The target is a bacterial VRR-NUC domain-containing protein.

Target sequence: MSLEKALEKRLTNEVKKMKGLALKFWCVSFTGFPDRVVLIPLGKIFFIEFKDTGKKLSKRQELVHKLLIKLGFQVWVIDTQELLTGFLNAAKG

Starting nanobody binder, numbered sequentially along its chain: DVQLQASGGGSVQAGGSLRLSCVASQNLNSFIYLGWYRQVPGSQRERVALIFEGKPKLAGSVEGRFTISRDNAKNSIYLQMNNLKPEDSAVYYCRASGPLIYWGQGTQVTVSS

Backbone model:
């Protein structure tokens, strides 16, 4: 199982335990959007980008991530199990 | 934005030591993952060491020879590299992560036999 597939499986399972949804996301007319959206009770929304370890974001992805952050949303880039643990801990808070 | 400035690389003979430093532009406690990676041309970056939840972890290939540490007052992350081997030659990148991933510019380590 690839690292990304393992991270996605774990994200989905752990978010479900929090009564949330972890959804694969694709925007038809807007490239560079994060590939996962996490929805948690009480209106919490997080954008997740999974990457292979050491791979860089494209310039388009960097621009979109900055835009989302400027709009007030959290964007997480996750390429390790440790970072996924960190995200899950933050999402519980 | 967050900036990481890596330094301390150089040339050393096998068996030698080097200490890499990485200075962050903000407090290290704003990150949840601190680490060092290395890369040889044509290969993916590989993780060498990390600090996560206050606990260091080393790659098996460097365990017992390398130590990762941090100095919060100096916003700095260190990699102490002892008993260096030619296969340790690489560009070393520091990293600070969570929620975003930030990389240092890299510092070259060259170990000659």
């Amino acid at each position: 199982m690839s690292l990304e597939k393992a991270l996605e499986k774990r994200l989905t399972n752990e978010v479900k335990k929090m009564k949330g949804l972890a959804l694969k996301f694709w925007c038809v007319s807007f490239t560079g959007f994060p590939d996962r959206v996490v929805l948690i009770p009480l209106g919490k929304i997080f954008f997740i980008e999974f990457k292979d370890t050491g791979k860089k974001l494209s310039k388009r992805q960097e621009l979109v991530h900055k835009l989302l952050i400027k709009l007030g949303f959290q964007v997480w880039v996750i390429d390790t199990q440790e970072l996924l643990t960190g995200f899950l801990n933050a999402a519980k808070g | 934005d967050v900036q990481l400035q890596a330094s301390g690389g150089g040339s050393v003979q096998a068996g030698g030591s080097l200490r890499l430093s990485c200075v962050a532009s903000q407090n290290l406690n704003s990150f949840i993952y601190l680490g060092w990676y290395r890369q040889v041309p044509g290969s993916q970056r590989e993780r060498v060491a990390l600090i996560f939840e206050g606990k260091p972890k080393l790659a098996g290939s460097v365990e017992g020879r390398f130590t990762i540490s941090r100095d919060n007052a100096k916003n700095s992350i260190y990699l102490q590299m002892n008993n260096l081997k030619p296969e340790d030659s690489a560009v070393y990148y520091c990293r600070a992560s969570g929620p975003l991933i930030y990389w240092g510019q890299g510092t070259q380590v060259t170990v000659s036999s």

All structures and effects described here come from computational prediction, and real binding may differ.

Is the binder with Arg95 to His, in CDR3, predicted to bind more strongly than the starting design, our initial reference?

Result: No, far weaker. Arg95 forms a salt bridge with the target's Asp79, whereas the histidine design has no reliably placed complex. Histidine is shorter and mostly uncharged at neutral pH, so it probably cannot sustain that pairing.

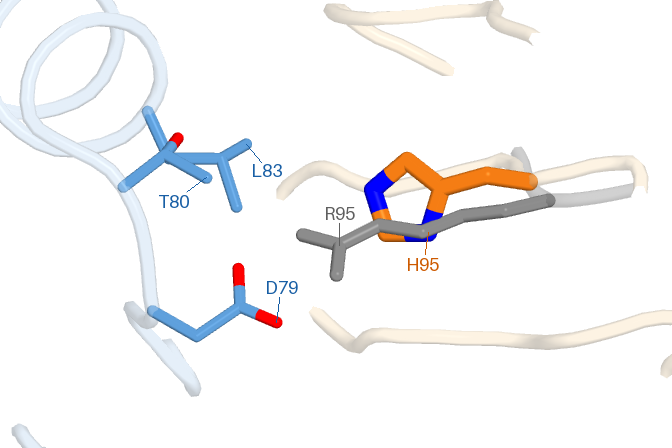
Arg95 to His near Asp79, Thr80 and Leu83, with the old side chain gray, the new one orange and target residues blue. The close-ups each come from a single predicted structure, whose polar contacts are dashed; the discussion ignores those that don't recur across predictions.

Would Ile101 to Asn, in CDR3, be expected to strengthen the binder's grip?

Result: No, the predicted grip weakens greatly. Ile101 rests against the target's Val77, Asp79 and Leu83, and with asparagine the binding arrangement becomes uncertain. A polar amide likely suits this largely hydrophobic patch poorly.

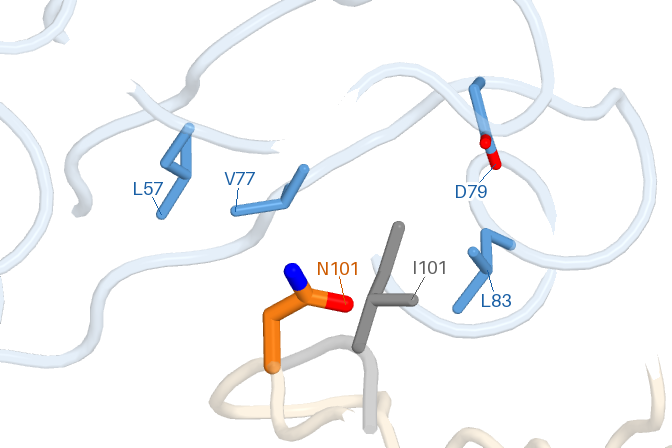
Ile101 to Asn, with the target's Leu57, Val77, Asp79 and Leu83.

Does Leu100 to Val, in CDR3, make the modelled association less stable?

Result: Yes, much less stable. Leu100 sits against the target's Ile69, while valine only grazes Ile69 and Val75. The shorter side chain may lack the reach to pack well.

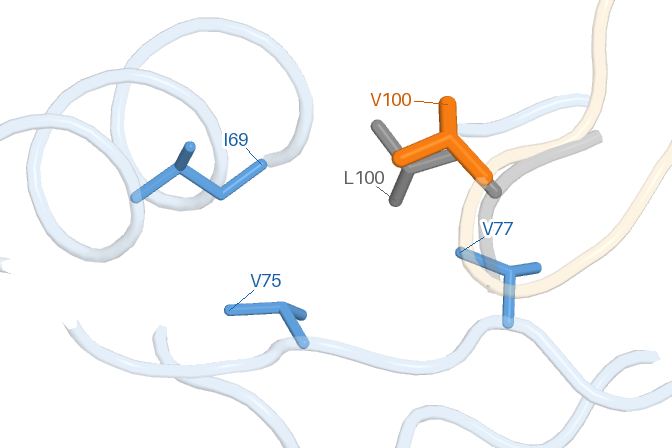
Leu100 to Val beside the target's Ile69, Val75 and Val77.

Is Leu50 to Phe, in CDR2, predicted to be deleterious to binding?

Result: No, it is advantageous, and this design becomes the reference. Leucine makes only glancing contact with the target's Glu82, but phenylalanine packs against it. The broad ring plausibly covers the nonpolar stem of the glutamate better.

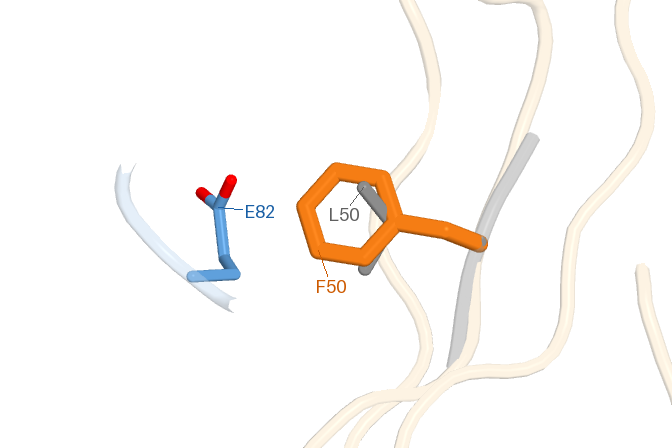
Leu50 to Phe next to the target's Glu82.

Is the design with Gly98 to Asn, in CDR3, a stronger predicted binder than the reference?

Result: No, much weaker. Gly98 brushes the target's Trp76 and Leu83. Asparagine holds no consistent contact, and the binder's Ile32 loses its packing on the target's Gly86. The loop may need glycine's small size or backbone freedom.

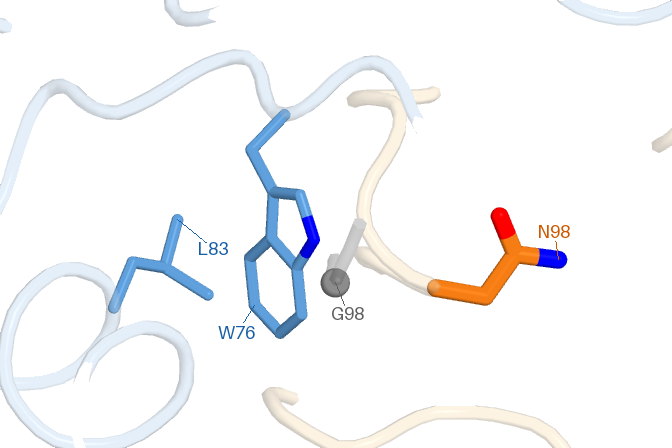
Gly98 to Asn near the target's Trp76 and Leu83.

Would Phe52 to Tyr, in CDR2, tighten the modelled hold on the target?

Result: No, it loosens it considerably. Phe52 lies against Glu82, Thr85 and Gly86 on a target helix. Tyrosine hydrogen-bonds to the backbone of Glu82 and Gly86 but packs only on Glu82. The new bonds apparently do not repay the lost nonpolar contact.

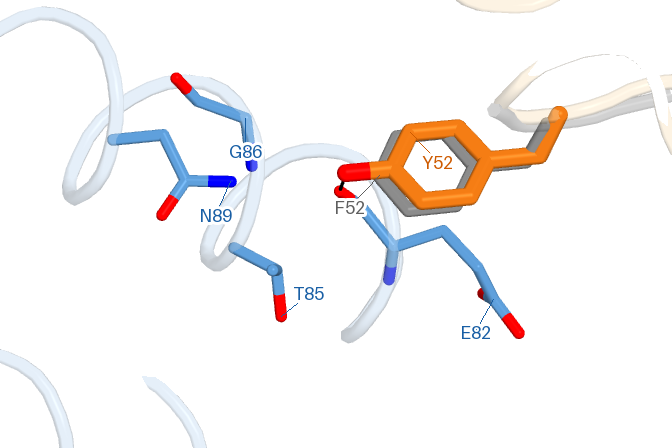
Phe52 to Tyr, with the target's Glu82, Thr85, Gly86 and Asn89.

Does Ile101 to Leu, in CDR3, destabilize the predicted complex?

Result: Yes, it becomes less stable. Leucine keeps the contact with the target's Val77 but gives up Asp79 and Leu83. Since the two side chains are hydrophobic isomers, shape seems to matter as well as chemistry.

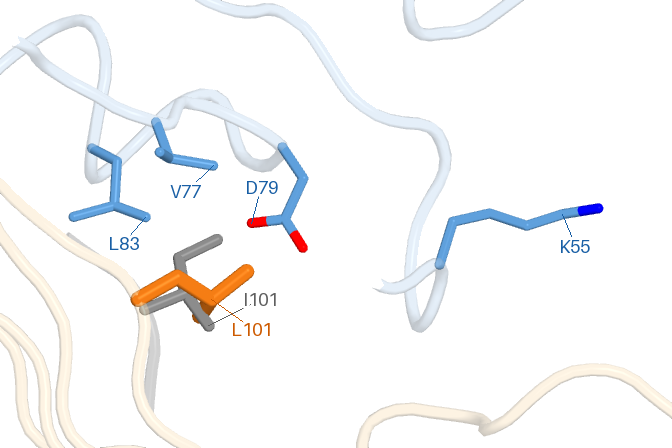
Ile101 to Leu among the target's Lys55, Val77, Asp79 and Leu83.

Is Pro99 to Leu, in CDR3, expected to harm binding?

Result: Yes, severely. Both residues pack on the target's Trp76 and make a backbone-to-backbone hydrogen bond with its Val77, so the contacts do not explain the drop. Leucine's bulk may be hard to accommodate.

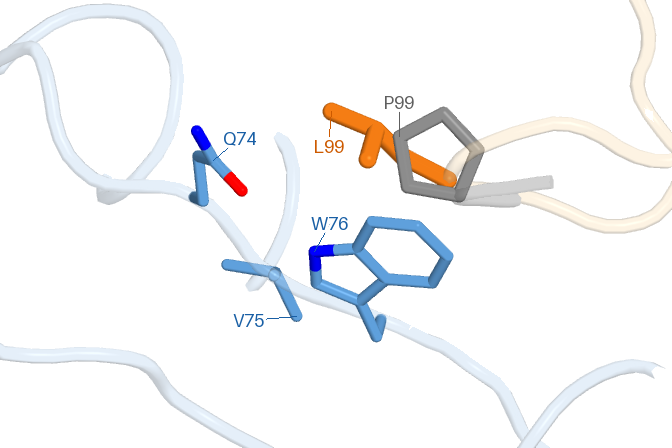
Pro99 to Leu beside the target's Gln74, Val75 and Trp76.

Is the design with Phe52 to His, in CDR2, predicted to bind more strongly than the reference?

Result: No, far more weakly. Histidine packs on the target's Glu82 and hydrogen-bonds to its backbone, but loses phenylalanine's contacts with Thr85 and Gly86. The binder's Ile32 also comes away from the target's Leu83. As with tyrosine, a more polar ring seems ill-suited to this helix face.

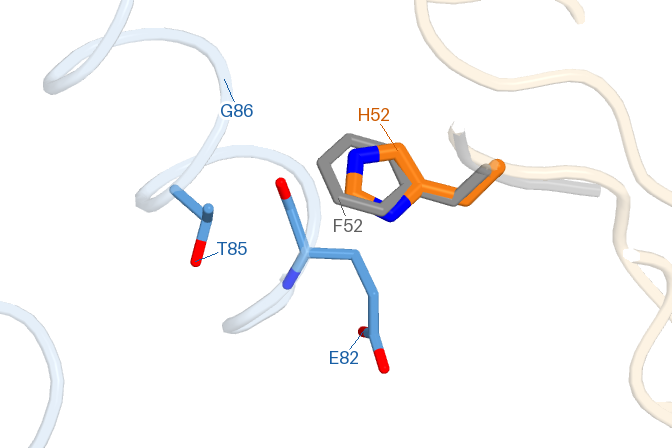
Phe52 to His, with the target's Glu82, Thr85 and Gly86.

Would Pro99 to Ala, in CDR3, strengthen the computed grip?

Result: No, it stays roughly where it was, and the reference keeps proline. Alanine preserves both the packing on the target's Trp76 and the backbone hydrogen bond to Val77. Taken with the leucine design, this suggests that compactness matters more than proline's ring.

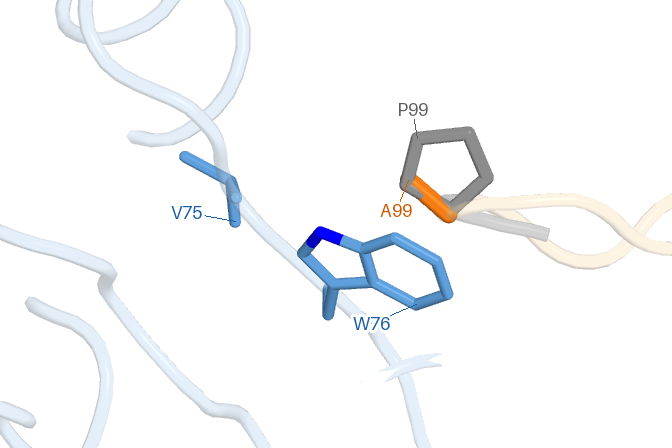
Pro99 to Ala near the target's Val75 and Trp76.

Does Ser97 to Arg, in CDR3, lower the predicted stability of the association?

Result: Yes, sharply. Ser97 sits against the target's Leu83, and with arginine no dependable binding arrangement emerges. A long, charged side chain probably does not fit in the space serine occupies.

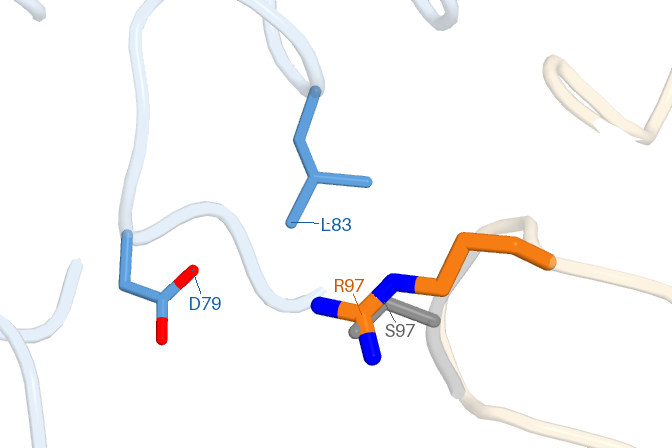
Ser97 to Arg near the target's Asp79 and Leu83.

Is Arg95 to Lys, in CDR3, deleterious to modelled binding?

Result: No, it helps, and the mutation joins Phe50 in the reference. Lysine retains arginine's salt bridge with the target's Asp79, which fits the idea that this site needs a positive charge. The shared contact does not reveal why lysine does better.

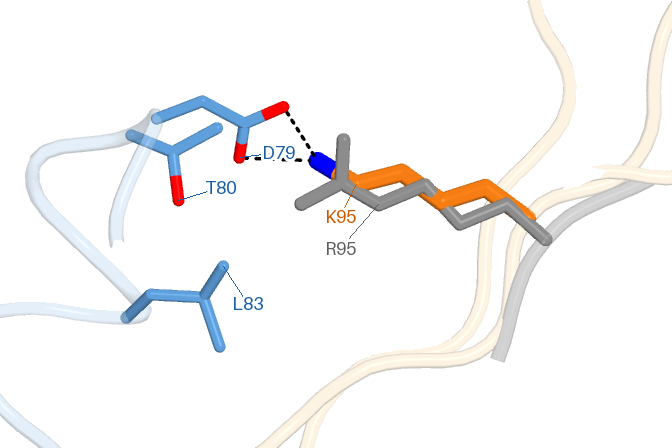
Arg95 to Lys, with the target's Asp79, Thr80 and Leu83.

Is the design with Ser97 to Ala, in CDR3, expected to be a stronger binder than the reference?

Result: Yes, stronger, so Ala97 is carried forward. Both residues pack on the target's Leu83. Removing the hydroxyl leaves a small nonpolar group, likely a better neighbor for leucine.

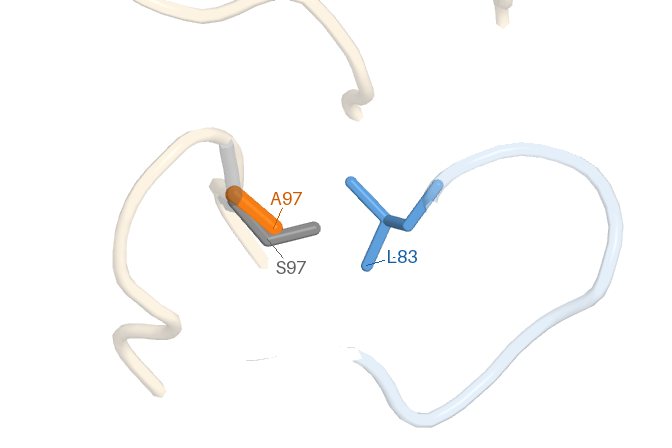
Ser97 to Ala beside the target's Leu83.

Would Phe50 to Tyr, in CDR2, firm up the predicted hold?

Result: No, it is about the same, and Phe50 stays. Tyrosine keeps the packing on the target's Glu82 and adds a hydrogen bond to it. That bond may only offset the cost of taking the polar groups out of water.

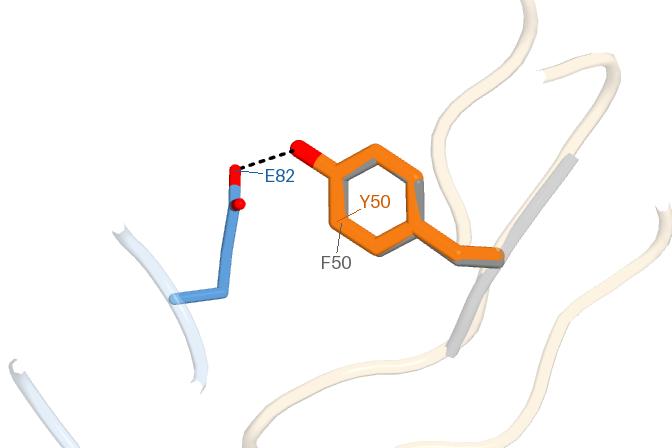
Phe50 to Tyr next to the target's Glu82.

Does Ala97 to Ile, in CDR3, make the computed association less stable?

Result: Yes, far less stable. Alanine nestles against the target's Leu83, whereas the isoleucine design cannot be placed with confidence. With both arginine and isoleucine faring badly, size looks like the limit here, whatever the polarity.

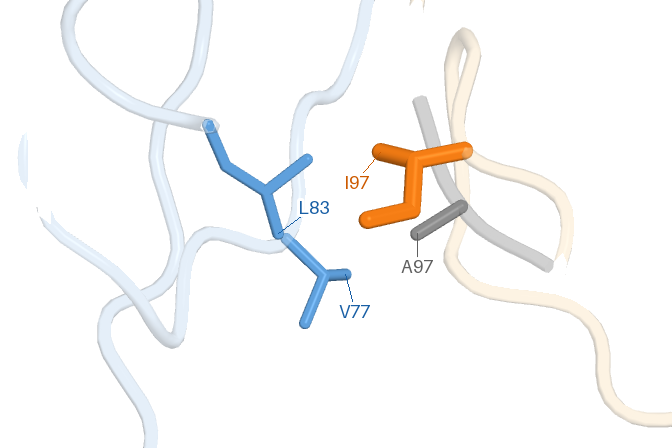
Ala97 to Ile near the target's Val77 and Leu83.

Is Glu53 to Thr, in CDR2, predicted to be detrimental to binding?

Result: No, it is neutral, and the reference keeps glutamate. Glu53 hydrogen-bonds to the target's Asn89, while threonine makes no lasting contact. That bond therefore appears to contribute little.

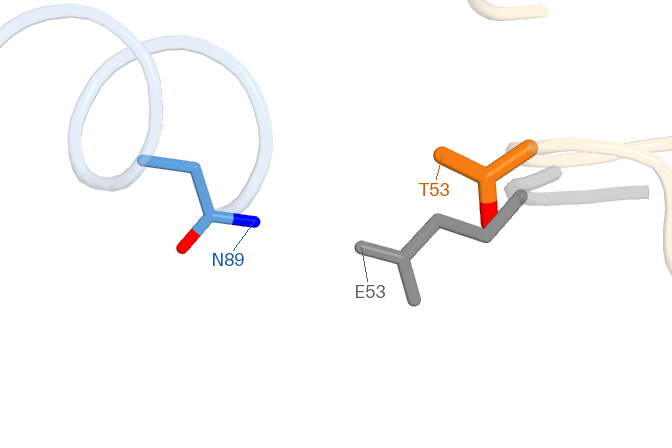
Glu53 to Thr near the target's Asn89.

Is the design with Ile101 to Ala, in CDR3, a stronger modelled binder than the reference?

Result: No, weaker. Of isoleucine's target partners, alanine keeps Val77 and loses Asp79 and Leu83. Elsewhere, the binder's Tyr33 gains contact with the target's Thr80, and the binder's Trp103 loses contact with the target's Thr53. A methyl group is probably too small to span the patch.

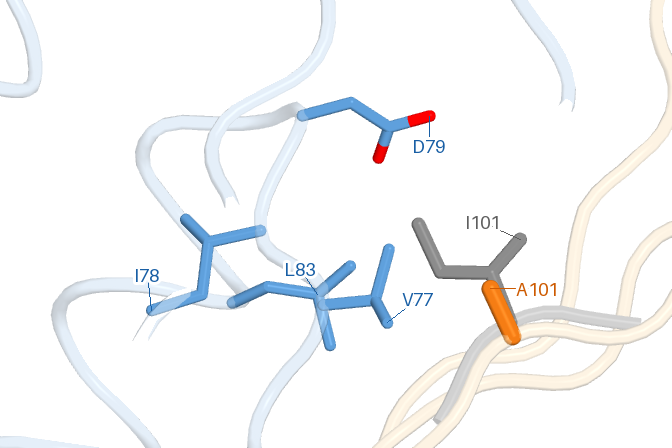
Ile101 to Ala, with the target's Val77, Ile78, Asp79 and Leu83.

Would Gly98 to Ser, in CDR3, be expected to strengthen the grip?

Result: No, it weakens it, and glycine stays. Where glycine lightly touches the target's Trp76 and Leu83, serine packs on Trp76, and the binder's Ile32 loses its own contact with that tryptophan. Even a small side chain may disturb the neighboring packing, though the penalty is milder than with asparagine.

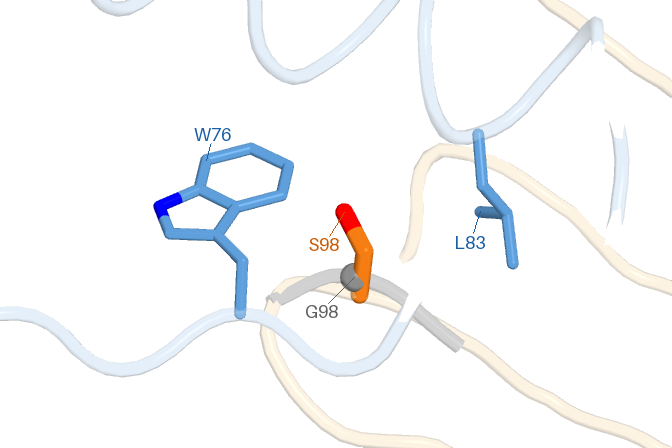
Gly98 to Ser beside the target's Trp76 and Leu83.

The best design overall combines Leu50 to Phe, Arg95 to Lys and Ser97 to Ala. It is predicted to bind far better than the starting design, with a confidently modelled interface.

Final sequence: DVQLQASGGGSVQAGGSLRLSCVASQNLNSFIYLGWYRQVPGSQRERVAFIFEGKPKLAGSVEGRFTISRDNAKNSIYLQMNNLKPEDSAVYYCKAAGPLIYWGQGTQVTVSS

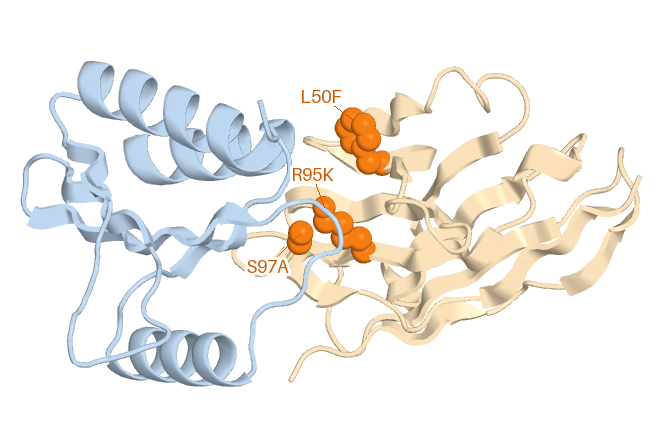
The whole final complex, with the target pale blue, the binder pale orange and side chains that differ from the start as orange spheres.

The predictions favor a CDR3 that fits closely against the target's Trp76, Val77, Asp79 and Leu83. That means a positive charge at binder position 95, preferably lysine, to pair with Asp79, followed by alanine at 97, glycine at 98 and a compact proline or alanine at 99, whose backbone bonds to Val77. Isoleucine is the best residue tried at 101. Leucine is preferred to valine at 100, although its packing on the target's Ile69 is not evident in the final model.

Along the target helix bearing Glu82, Thr85 and Gly86, the predictions favor phenylalanine at binder position 52 and phenylalanine or tyrosine at 50, while the hydrogen bond from position 53 seems dispensable. The binder's Ile32 and Tyr33 also pack on this helix and its Arg47 forms a salt bridge with Glu82, though none of these is tested by mutation. The changes to avoid are bulk at 97 to 99, histidine at 95, more polar rings at 52, and a polar, smaller or differently branched side chain at 101.